Mutations in a nanobody modelled against a Pollutimonas antitoxin protein

The starting design was a 122-residue nanobody (VHH), set against a largely helical surface of an antitoxin Xre/MbcA/ParS-like toxin-binding domain-containing protein from Pollutimonas. All structures and binding outcomes here came from computational prediction, not measurement.

Target (possibly a single domain): MDPIERILVVQHGIEAENFTNVAQSMRLSKERVAAILGMGASTLDRKIQTKKLLTTDQSERLVATAKLIGQVQTMVEESGDPKGFDAAQWFATWLDKPLSALGGHKPAEIMNTAEGRELVSKLLSTAQSGAYV

Starting binder: QVQLQESGGGLVQAGDSLRLSCTTSGSTFIIQEMGWFRQAPGEEREFGASIYTVGLSIYADSVKGRFTISRDNAKNTVYLQMNSLKAEDTAVYYCAALRDPFGSISSPDVYWGQGTQVTVSS

Computed backbone of the complex, before any changes:
């Protein structure tokens, strides 16, 4: 298997309908998810309605979000009882919680850059040691 | 360890449809990203499609529009609906669990099933 091939597919863009599916899983409005990820909501709605592809940048942001949700699920499986746990909904709620590690800022405020998403991943790992769930 | 079992392969004629299934076992956990790869004789294994629990799906250009990936999280099962099959779709189709924590796309860990043969006669 060649992971470069999957990366190249994401670079060409993924279907805009994927945004709707992720927002629904997070139980957030499309507008709220677009704001978190730094995307224009009206442009996104147009792409969804016309079945177009997201840009490379939009696609990477959305895939990274799905991976962070996957990280949450894995953490619960390693340290708790995952039955009935909704990782997407938990992550959406957690994004809106002020954290002392961020000086009182919310993780949602740094989701719009790759560096910010990497910090969010690190914060989730630290949160695991803090007895979440 | 997660174990993957494919089913649904077979011999069909060009233009036919097939639906592949892949069920996970050996874990009560939901697999976050699952997908399908294929390998024709004498070729390298190539990416076909993948899907996350959150419904995000990714398709290779060679199958886009003809194949549809879906999943049933309650059954830990991923499906590949293959329509308008062509002779060049002949391959062993492998189910995969793709593990790429922490947002990296460059080097995912991949767990493979044993594969199911799909043969499309012209």
């Amino acid at each position: 298997m060649d992971p470069i091939e999957r990366i190249l597919v994401v670079q060409h863009g993924i279907e805009a309908e994927n945004f709707t599916n992720v927002a629904q899983s997070m139980r957030l409005s499309k507008e709220r998810v677009a704001a978190i990820l730094g995307m224009g909501a009206s442009t996104l709605d147009r792409k969804i309605q016309t079945k177009k592809l997201l840009t490379t940048d939009q696609s990477e942001r959305l895939v990274a979000t799905a991976k962070l949700i996957g990280q949450v699920q894995t953490m619960v499986e390693e340290s708790g009882d995952p039955k009935g746990f909704d990782a997407a909904q938990w992550f959406a709620t957690w994004l809106d919680k002020p954290l002392s590690a961020l000086g009182g800022h919310k993780p949602a405020e740094i989701m719009n850059t790759a560096e910010g998403r990497e910090l969010v991943s690190k914060l989730l790992s630290t949160a695991q040691s803090g007895a979440y769930v | 360890q997660v174990q993957l079992q494919e089913s649904g392969g077979g011999l069909v004629q060009a233009g036919d449809s097939l639906r592949l299934s892949c069920t996970t076992s050996g874990s009560t956990f939901i697999i976050q990203e699952m997908g399908w790869f294929r390998q024709a004789p004498g070729e390298e294994r190539e990416f076909g499609a993948s899907i996350y629990t959150v419904g995000l799906s990714i398709y290779a250009d060679s199958v886009k529009g003809r194949f549809t990936i879906s999943r049933d999280n309650a059954k830990n099962t991923v499906y590949l609906q293959m329509n308008s099959l062509k002779a060049e779709d002949t391959a062993v189709y492998y189910c995969a669990a793709l593990r790429d924590p922490f947002g990296s796309i460059s080097s995912p860990d991949v767990y493979w099933g044993q594969g199911t043969q799909v043969t499309v006669s012209s």

Numbering is sequential along each chain and follows no antibody scheme. The binder's CDR2 loop lay against a mostly nonpolar patch and hydrogen-bonded to target Asn18, Asn21 and Ser25. CDR1 met the target helix bearing Gly70, Gln73 and Glu77, while framework residues covered the target's N-terminal end. Each candidate was made from the current lead and compared with it.

The first candidate carried Leu56→Thr/Ile58→Asp/Asp100→Glu. In the binder's CDR2, Leu56 sat among target Ile14, Asn18, Val22, Leu62 and Val63, and Ile58 against Val9 and Val10; Asp100 in CDR3 had no stable partner. Adding these mutations was predicted to make binding much weaker. No reliable pose emerged, plausibly because polar and charged groups replaced hydrocarbon on a nonpolar surface.

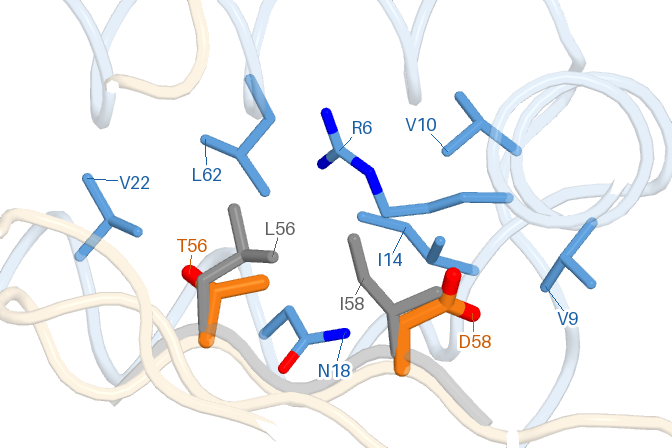
Leu56→Thr/Ile58→Asp overlaid on the earlier pose near target Val9, Val10, Ile14 and Leu62, with old side chains gray, new ones orange and target residues blue. The close-ups each come from a single predicted structure, whose polar contacts are dashed; the discussion ignores those that don't recur across predictions.

Gly55→Tyr/Leu56→Phe put aromatic rings at the same binder pocket position and at its neighbour, whose backbone bonded to target Asn21. Predicted binding suffered badly. The binder could not be placed with confidence, suggesting that one or both rings were too bulky.

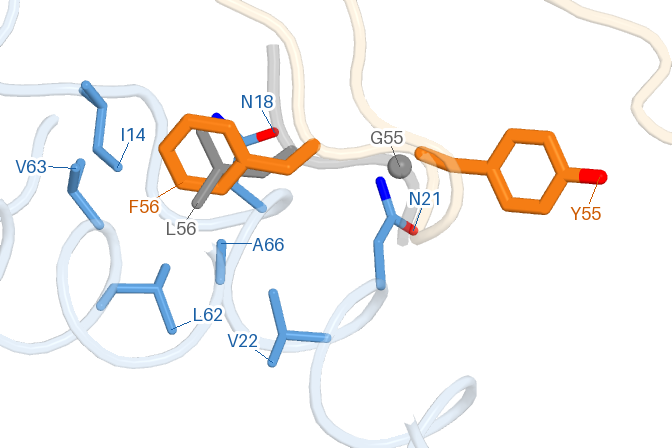
Gly55→Tyr/Leu56→Phe beside target Asn21, Val22, Leu62 and Val63.

Tyr52→Glu replaced a binder CDR2 ring that rested on target Ala66 and Lys67. Compared with the current lead, it was predicted to reduce affinity sharply. No dependable complex formed. Despite the nearby lysine charge, this spot probably suited nonpolar contact better than a carboxylate.

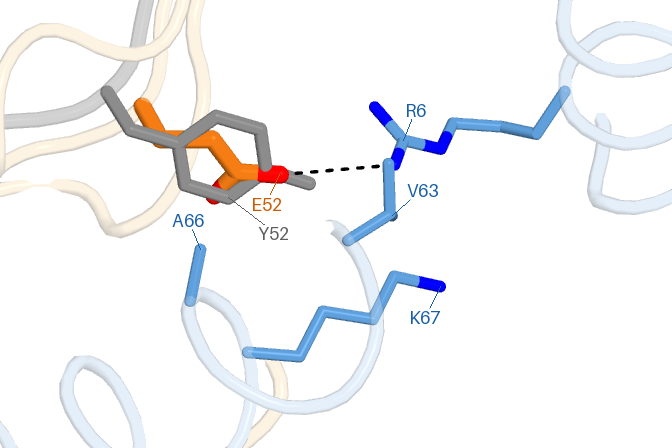
Tyr52→Glu near target Arg6, Ala66 and Lys67.

Tyr52→Thr/Ser57→Gly shortened that ring position and removed the side chain of binder Ser57, a residue hydrogen-bonded to target Asn18. The variant was expected to bind far more weakly than the lead. Its pose was unresolved; lost nonpolar cover, a looser loop, or both could have contributed.

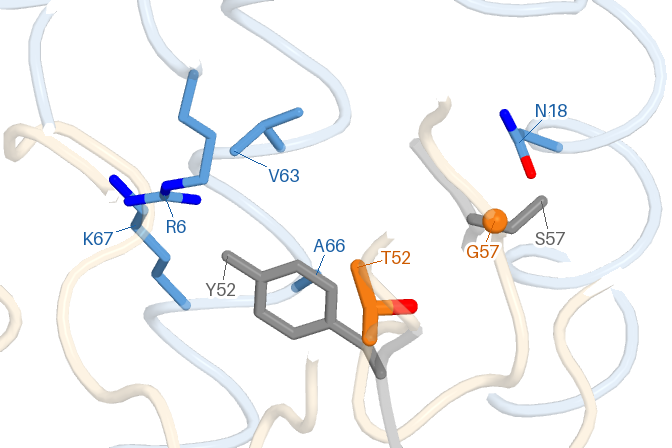
Tyr52→Thr/Ser57→Gly overlaid on the earlier pose, with target Asn18, Ala66 and Lys67.

Leu56→Tyr/Val110→Tyr changed the binder's pocket leucine and a CDR3 residue that only grazed target Met1. The prediction placed this candidate far below the lead. Again no credible pose appeared, consistent with a pocket ill suited to aromatic rings, although the second mutation was not ruled out.

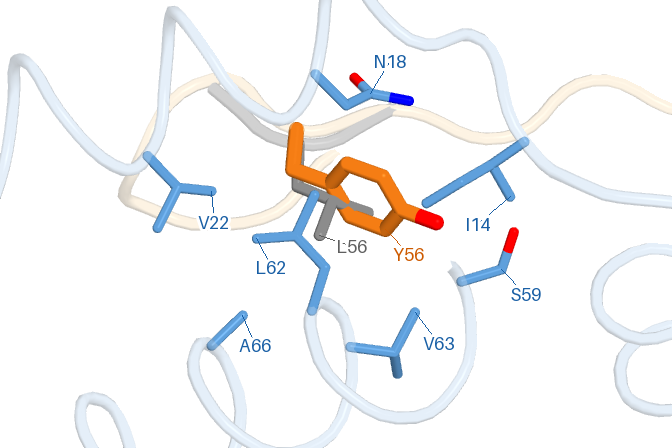
Leu56→Tyr overlaid on the earlier pose among target Ile14, Val22, Leu62 and Val63.

Next came Tyr52→Gln/Tyr59→Glu/Ile105→Val. Besides the ring at 52, this altered binder residues lying lightly against target Val9 and Glu15 (Tyr59) and Arg6 and Lys67 (Ile105). The combination was expected to weaken binding greatly. The pose shifted, Gln52 only skimmed target Ala66 and Lys67, and Val105 had no steady partner. Binder Glu59 lay near target Glu15, so repulsion may have compounded the lost packing.

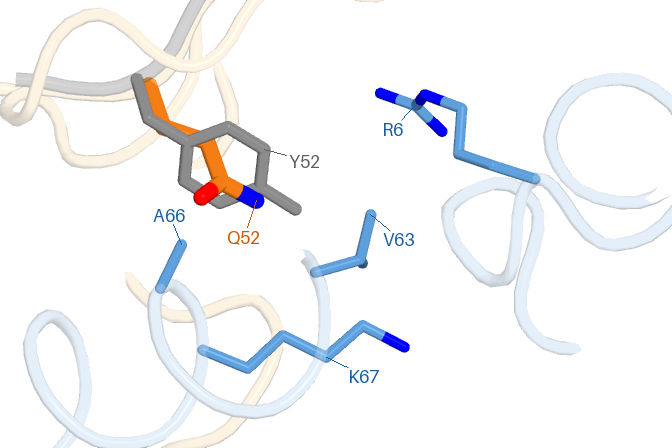
Tyr52→Gln near target Val63, Ala66 and Lys67.

Gln32→Leu/Ser57→Gln changed a binder CDR1 residue lying on target Gly70 and Gln73, along with the serine bonded to Asn18. Modelled binding was essentially unaffected, and the lead was retained. Leu32 still touched target Gly70 and Gln57 kept the backbone bond to Asn18, suggesting that the serine hydroxyl was dispensable here.

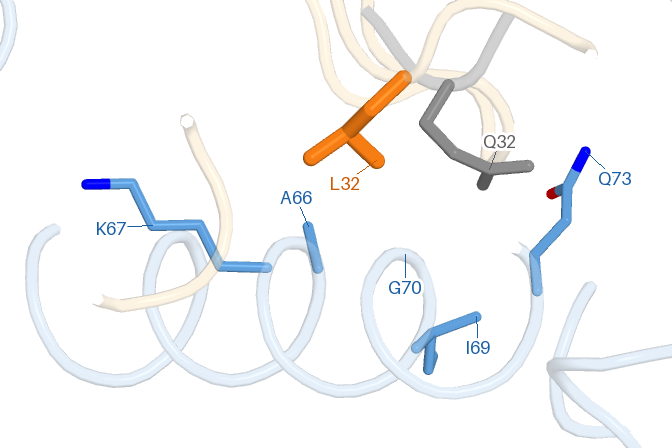
Gln32→Leu beside target Gly70 and Gln73.

Leu98→Lys altered a binder CDR3 residue with no consistent target contact. It was predicted to enhance affinity, and the candidate became the current lead. Lys98 formed a salt bridge with target Asp2, and binder Pro101 and Phe102 settled against Lys67, while Trp112 left Met1. The new charge pair probably helped to position the loop.

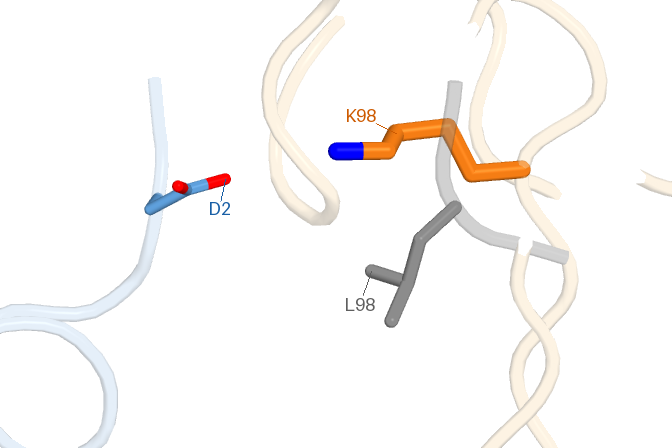
Leu98→Lys with target Asp2.

Ser104→Val replaced a binder CDR3 residue at the fringe of target Asp2. Against the new lead, the variant was computed to bind more weakly. Val104 found no lasting partner, the pose shifted, and binder Glu33 and Tyr52 lost their polar links to target Arg6. A branched, nonpolar side chain may have disturbed the loop.

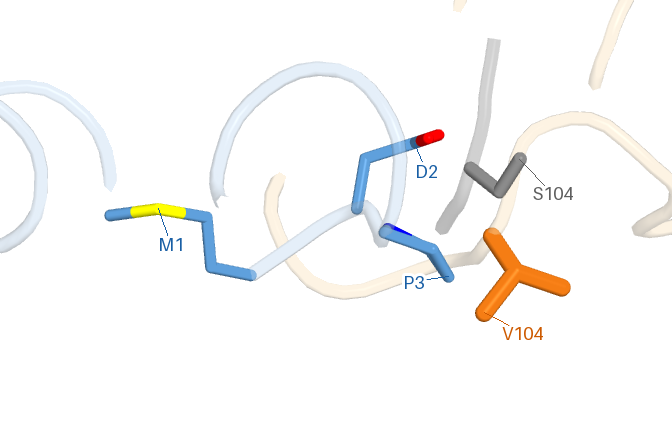
Ser104→Val near target Met1, Asp2 and Pro3.

Ser57→Gly/Pro101→Ile changed the binder's Asn18-facing serine and a proline lying against target Lys67, Gly70 and Gln71. The model ranked it below the lead. Gly57 kept the backbone bond, but Ile101 lost target Lys67, which paired with binder Asp100 instead. Both mutations could have added loop flexibility, and their effects were not separated.

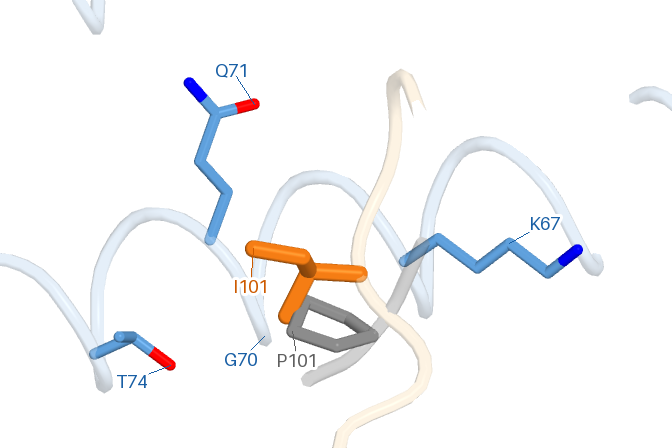
Pro101→Ile with target Lys67, Gly70 and Gln71.

Ile58→Met/Tyr59→Phe altered the binder's contact with target Val9 and Val10 and its light touch on Val9 and Glu15. Adding the pair was predicted to tighten binding, and it became the lead. Met58 reached target Met1, Arg6, Val9 and Val63, while Phe59 lay against Glu15. Binder Gln32 gained hydrogen bonds to target Gly70 and Thr74, although Glu33 lost its salt bridge to Arg6. Flexible methionine may have fitted this surface better, but it was not tested alone.

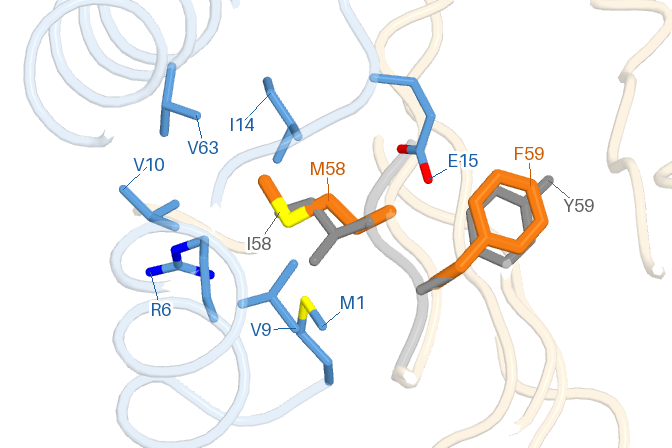
Ile58→Met/Tyr59→Phe among target Met1, Arg6, Val9, Glu15 and Val63.

Ile31→Leu/Tyr52→Leu/Phe59→Tyr followed. Binder Ile31 had no regular partner, Tyr52 now only brushed target Met1 and Arg6, and Phe59 lay on Glu15. Predicted binding improved, and all three mutations were carried forward. Leu31 stayed clear of the target, Leu52 lightly touched Ala66 and Tyr59 kept Glu15, while binder Leu56 and Met58 gained contact with Ile14. Unlike the earlier polar replacements, leucine kept position 52 nonpolar and may have let CDR2 settle.

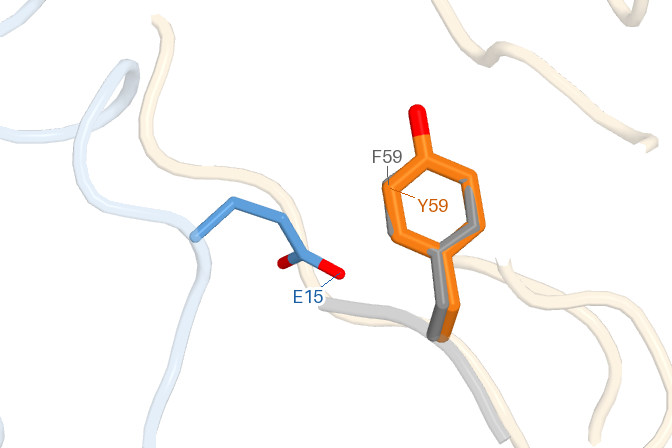
Phe59→Tyr beside target Glu15.

Gln32→Leu/Tyr59→Arg replaced the binder glutamine now bonded to target Gly70 and Thr74 and the ring on Glu15. The pair was predicted to reduce affinity severely. Arg59 formed a salt bridge with target Glu15, but the pose shifted, Leu32 lost steady contact, and binder Ile30 lost its backbone bond to Glu77. Leucine, tolerated earlier, may have become costly once the glutamine had hydrogen bonds to lose, though arginine could also have driven the shift.

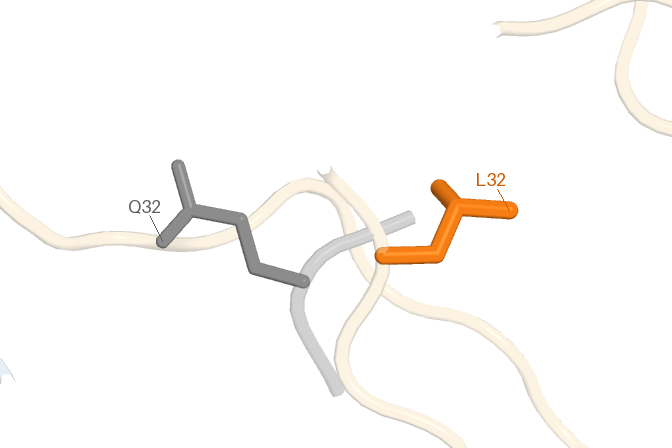
Gln32→Leu with the old binder overlaid on the new pose and no target residue close enough to draw.

Arg99→Leu/Pro101→Asn/Phe102→Met reworked the binder's CDR3. Arg99 paired with target Glu77, the Pro101 backbone bonded to Arg6, and Phe102 lay against Arg6, Val63 and Lys67. This variant was expected to bind far more weakly than the lead. Leu99 had no stable partner, Asn101 and Met102 made only glancing contacts, and binder Asp100 lost its bond to target Thr74. The loop had apparently lost several anchors at once.

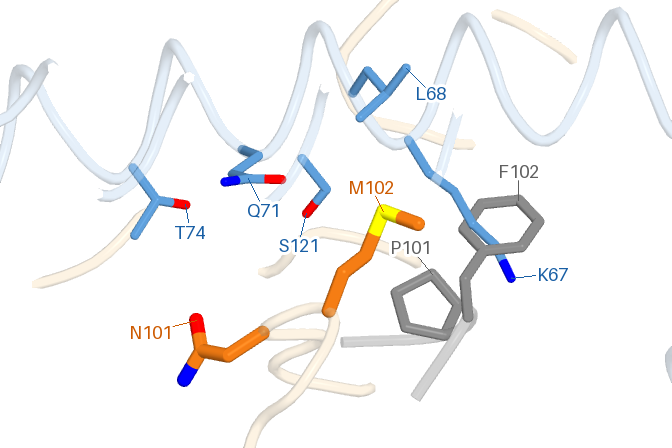
Pro101→Asn/Phe102→Met near target Lys67, Gln71 and Thr74, with the old binder overlaid on the new pose.

Phe29→Val/Ile30→Met/Ser50→Lys changed two binder residues at target Glu77, one grazing it and one bonded through the backbone, and a serine skimming Met1. The prediction put it below the lead. Val29 met target Glu77, Met30 kept the bond and added Gln73, and Lys50 lay on Met1. However, Lys50 also approached target Arg6, where repulsion may have outweighed the extra packing.

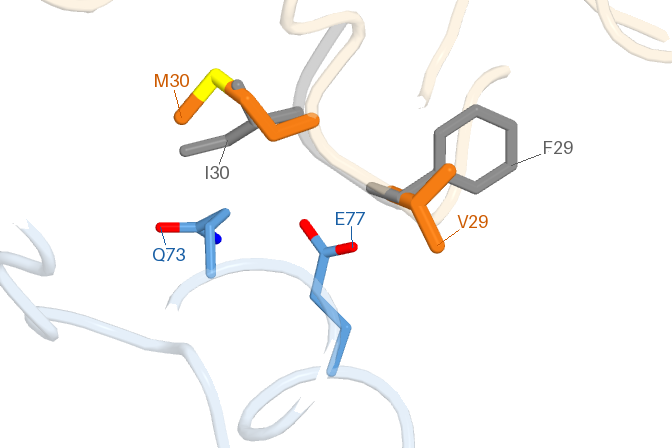
Phe29→Val/Ile30→Met with target Gln73 and Glu77.

Leu56→Lys changed only the binder leucine enclosed by target Ile14, Asn18, Val22, Leu62 and Val63. It was predicted to make binding much weaker. No trustworthy pose remained, probably because burying a charge in this largely nonpolar pocket was too costly.

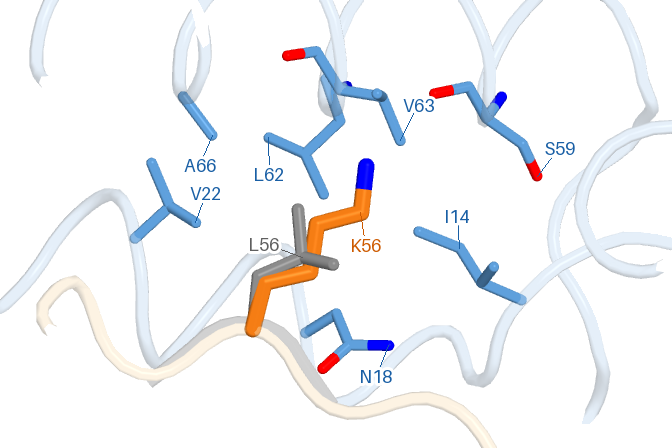
Leu56→Lys overlaid on the earlier pose among target Ile14, Val22, Leu62 and Val63.

Gly55→Asn/Pro101→Thr/Phe102→Leu altered the binder glycine bonded to target Asn21 and the CDR3 pair at Arg6, Val63 and Lys67. Computed binding declined. Asn55 kept its backbone bond, but Thr101 lost the one to target Arg6, Leu102 lay on Lys67 and Gln71, and binder Asp100 released Thr74. The contacts pointed to CDR3 as the likelier cause.

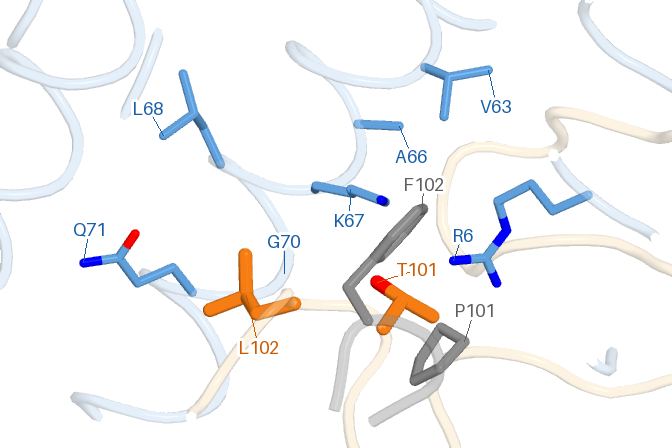
Pro101→Thr/Phe102→Leu near target Arg6, Val63, Lys67 and Gln71.

Gln32→Ile/Glu33→Met/Met58→His replaced the binder's hydrogen-bonding glutamine, a glutamate at the edge of target Met1, and the methionine spanning Met1, Arg6, Val9 and Ile14. It was predicted to reduce affinity drastically. No convincing pose was found; lost hydrogen bonds and a polar ring on a mostly nonpolar surface were both plausible causes.

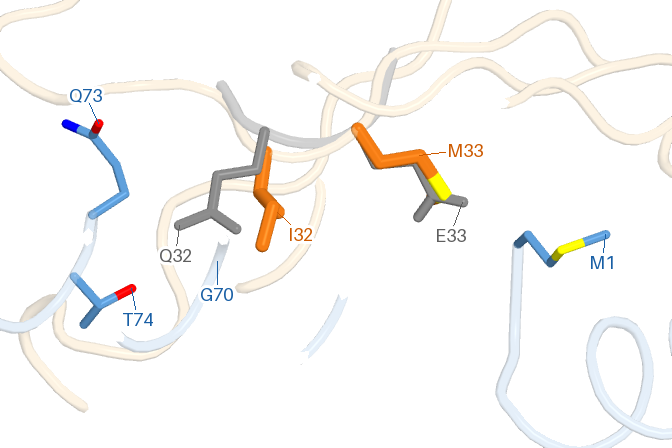
Gln32→Ile/Glu33→Met overlaid on the earlier pose near target Met1, Gly70 and Thr74.

The best design overall carried Ile31→Leu/Tyr52→Leu/Ile58→Met/Leu98→Lys, with Tyr59 restored. It was predicted to bind far better than the start, through a confidently modelled interface.

Final binder: QVQLQESGGGLVQAGDSLRLSCTTSGSTFILQEMGWFRQAPGEEREFGASILTVGLSMYADSVKGRFTISRDNAKNTVYLQMNSLKAEDTAVYYCAAKRDPFGSISSPDVYWGQGTQVTVSS

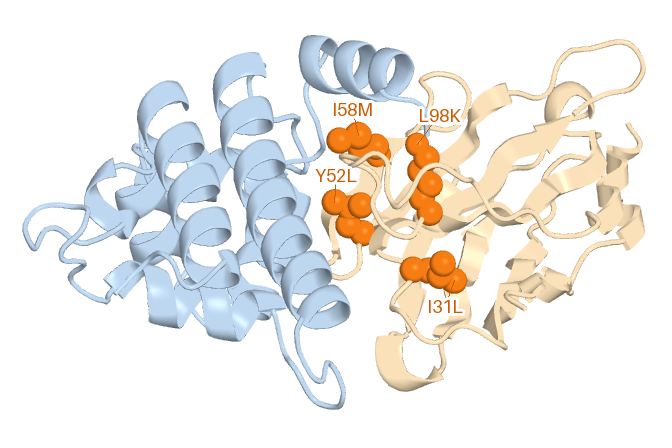
The final complex, with the target pale blue, the binder pale orange and side chains differing from the start as orange spheres.

The predictions favored a binder with a snug, aliphatic CDR2. Leu56 filled the pocket formed by target Ile14, Val22, Leu62 and Val63, and every candidate replacing it lost its pose. Methionine at binder position 58, a nonpolar residue at 52 and an aromatic ring at 59 completed this region, while the backbones of Val54, Gly55 and Ser57 bonded to target Ser25, Asn21 and Asn18.

Beyond CDR2, the models favored binder Gln32 and Asp100 as hydrogen-bond partners for target Thr74, the Ile30 backbone and a positive Arg99 at Glu77, and Pro101 with aromatic Phe102 near Arg6 and Lys67. Binder Lys98 helped when introduced, although its salt bridge to target Asp2 was not among the final contacts.

The predictions argued against charge or aromatic bulk at binder position 56, polar residues at 52 and 58, valine at 104, and like charges beside target Arg6 or Glu15. Much of this evidence came from combined mutations, so it supported the overall pattern more firmly than any single substitution.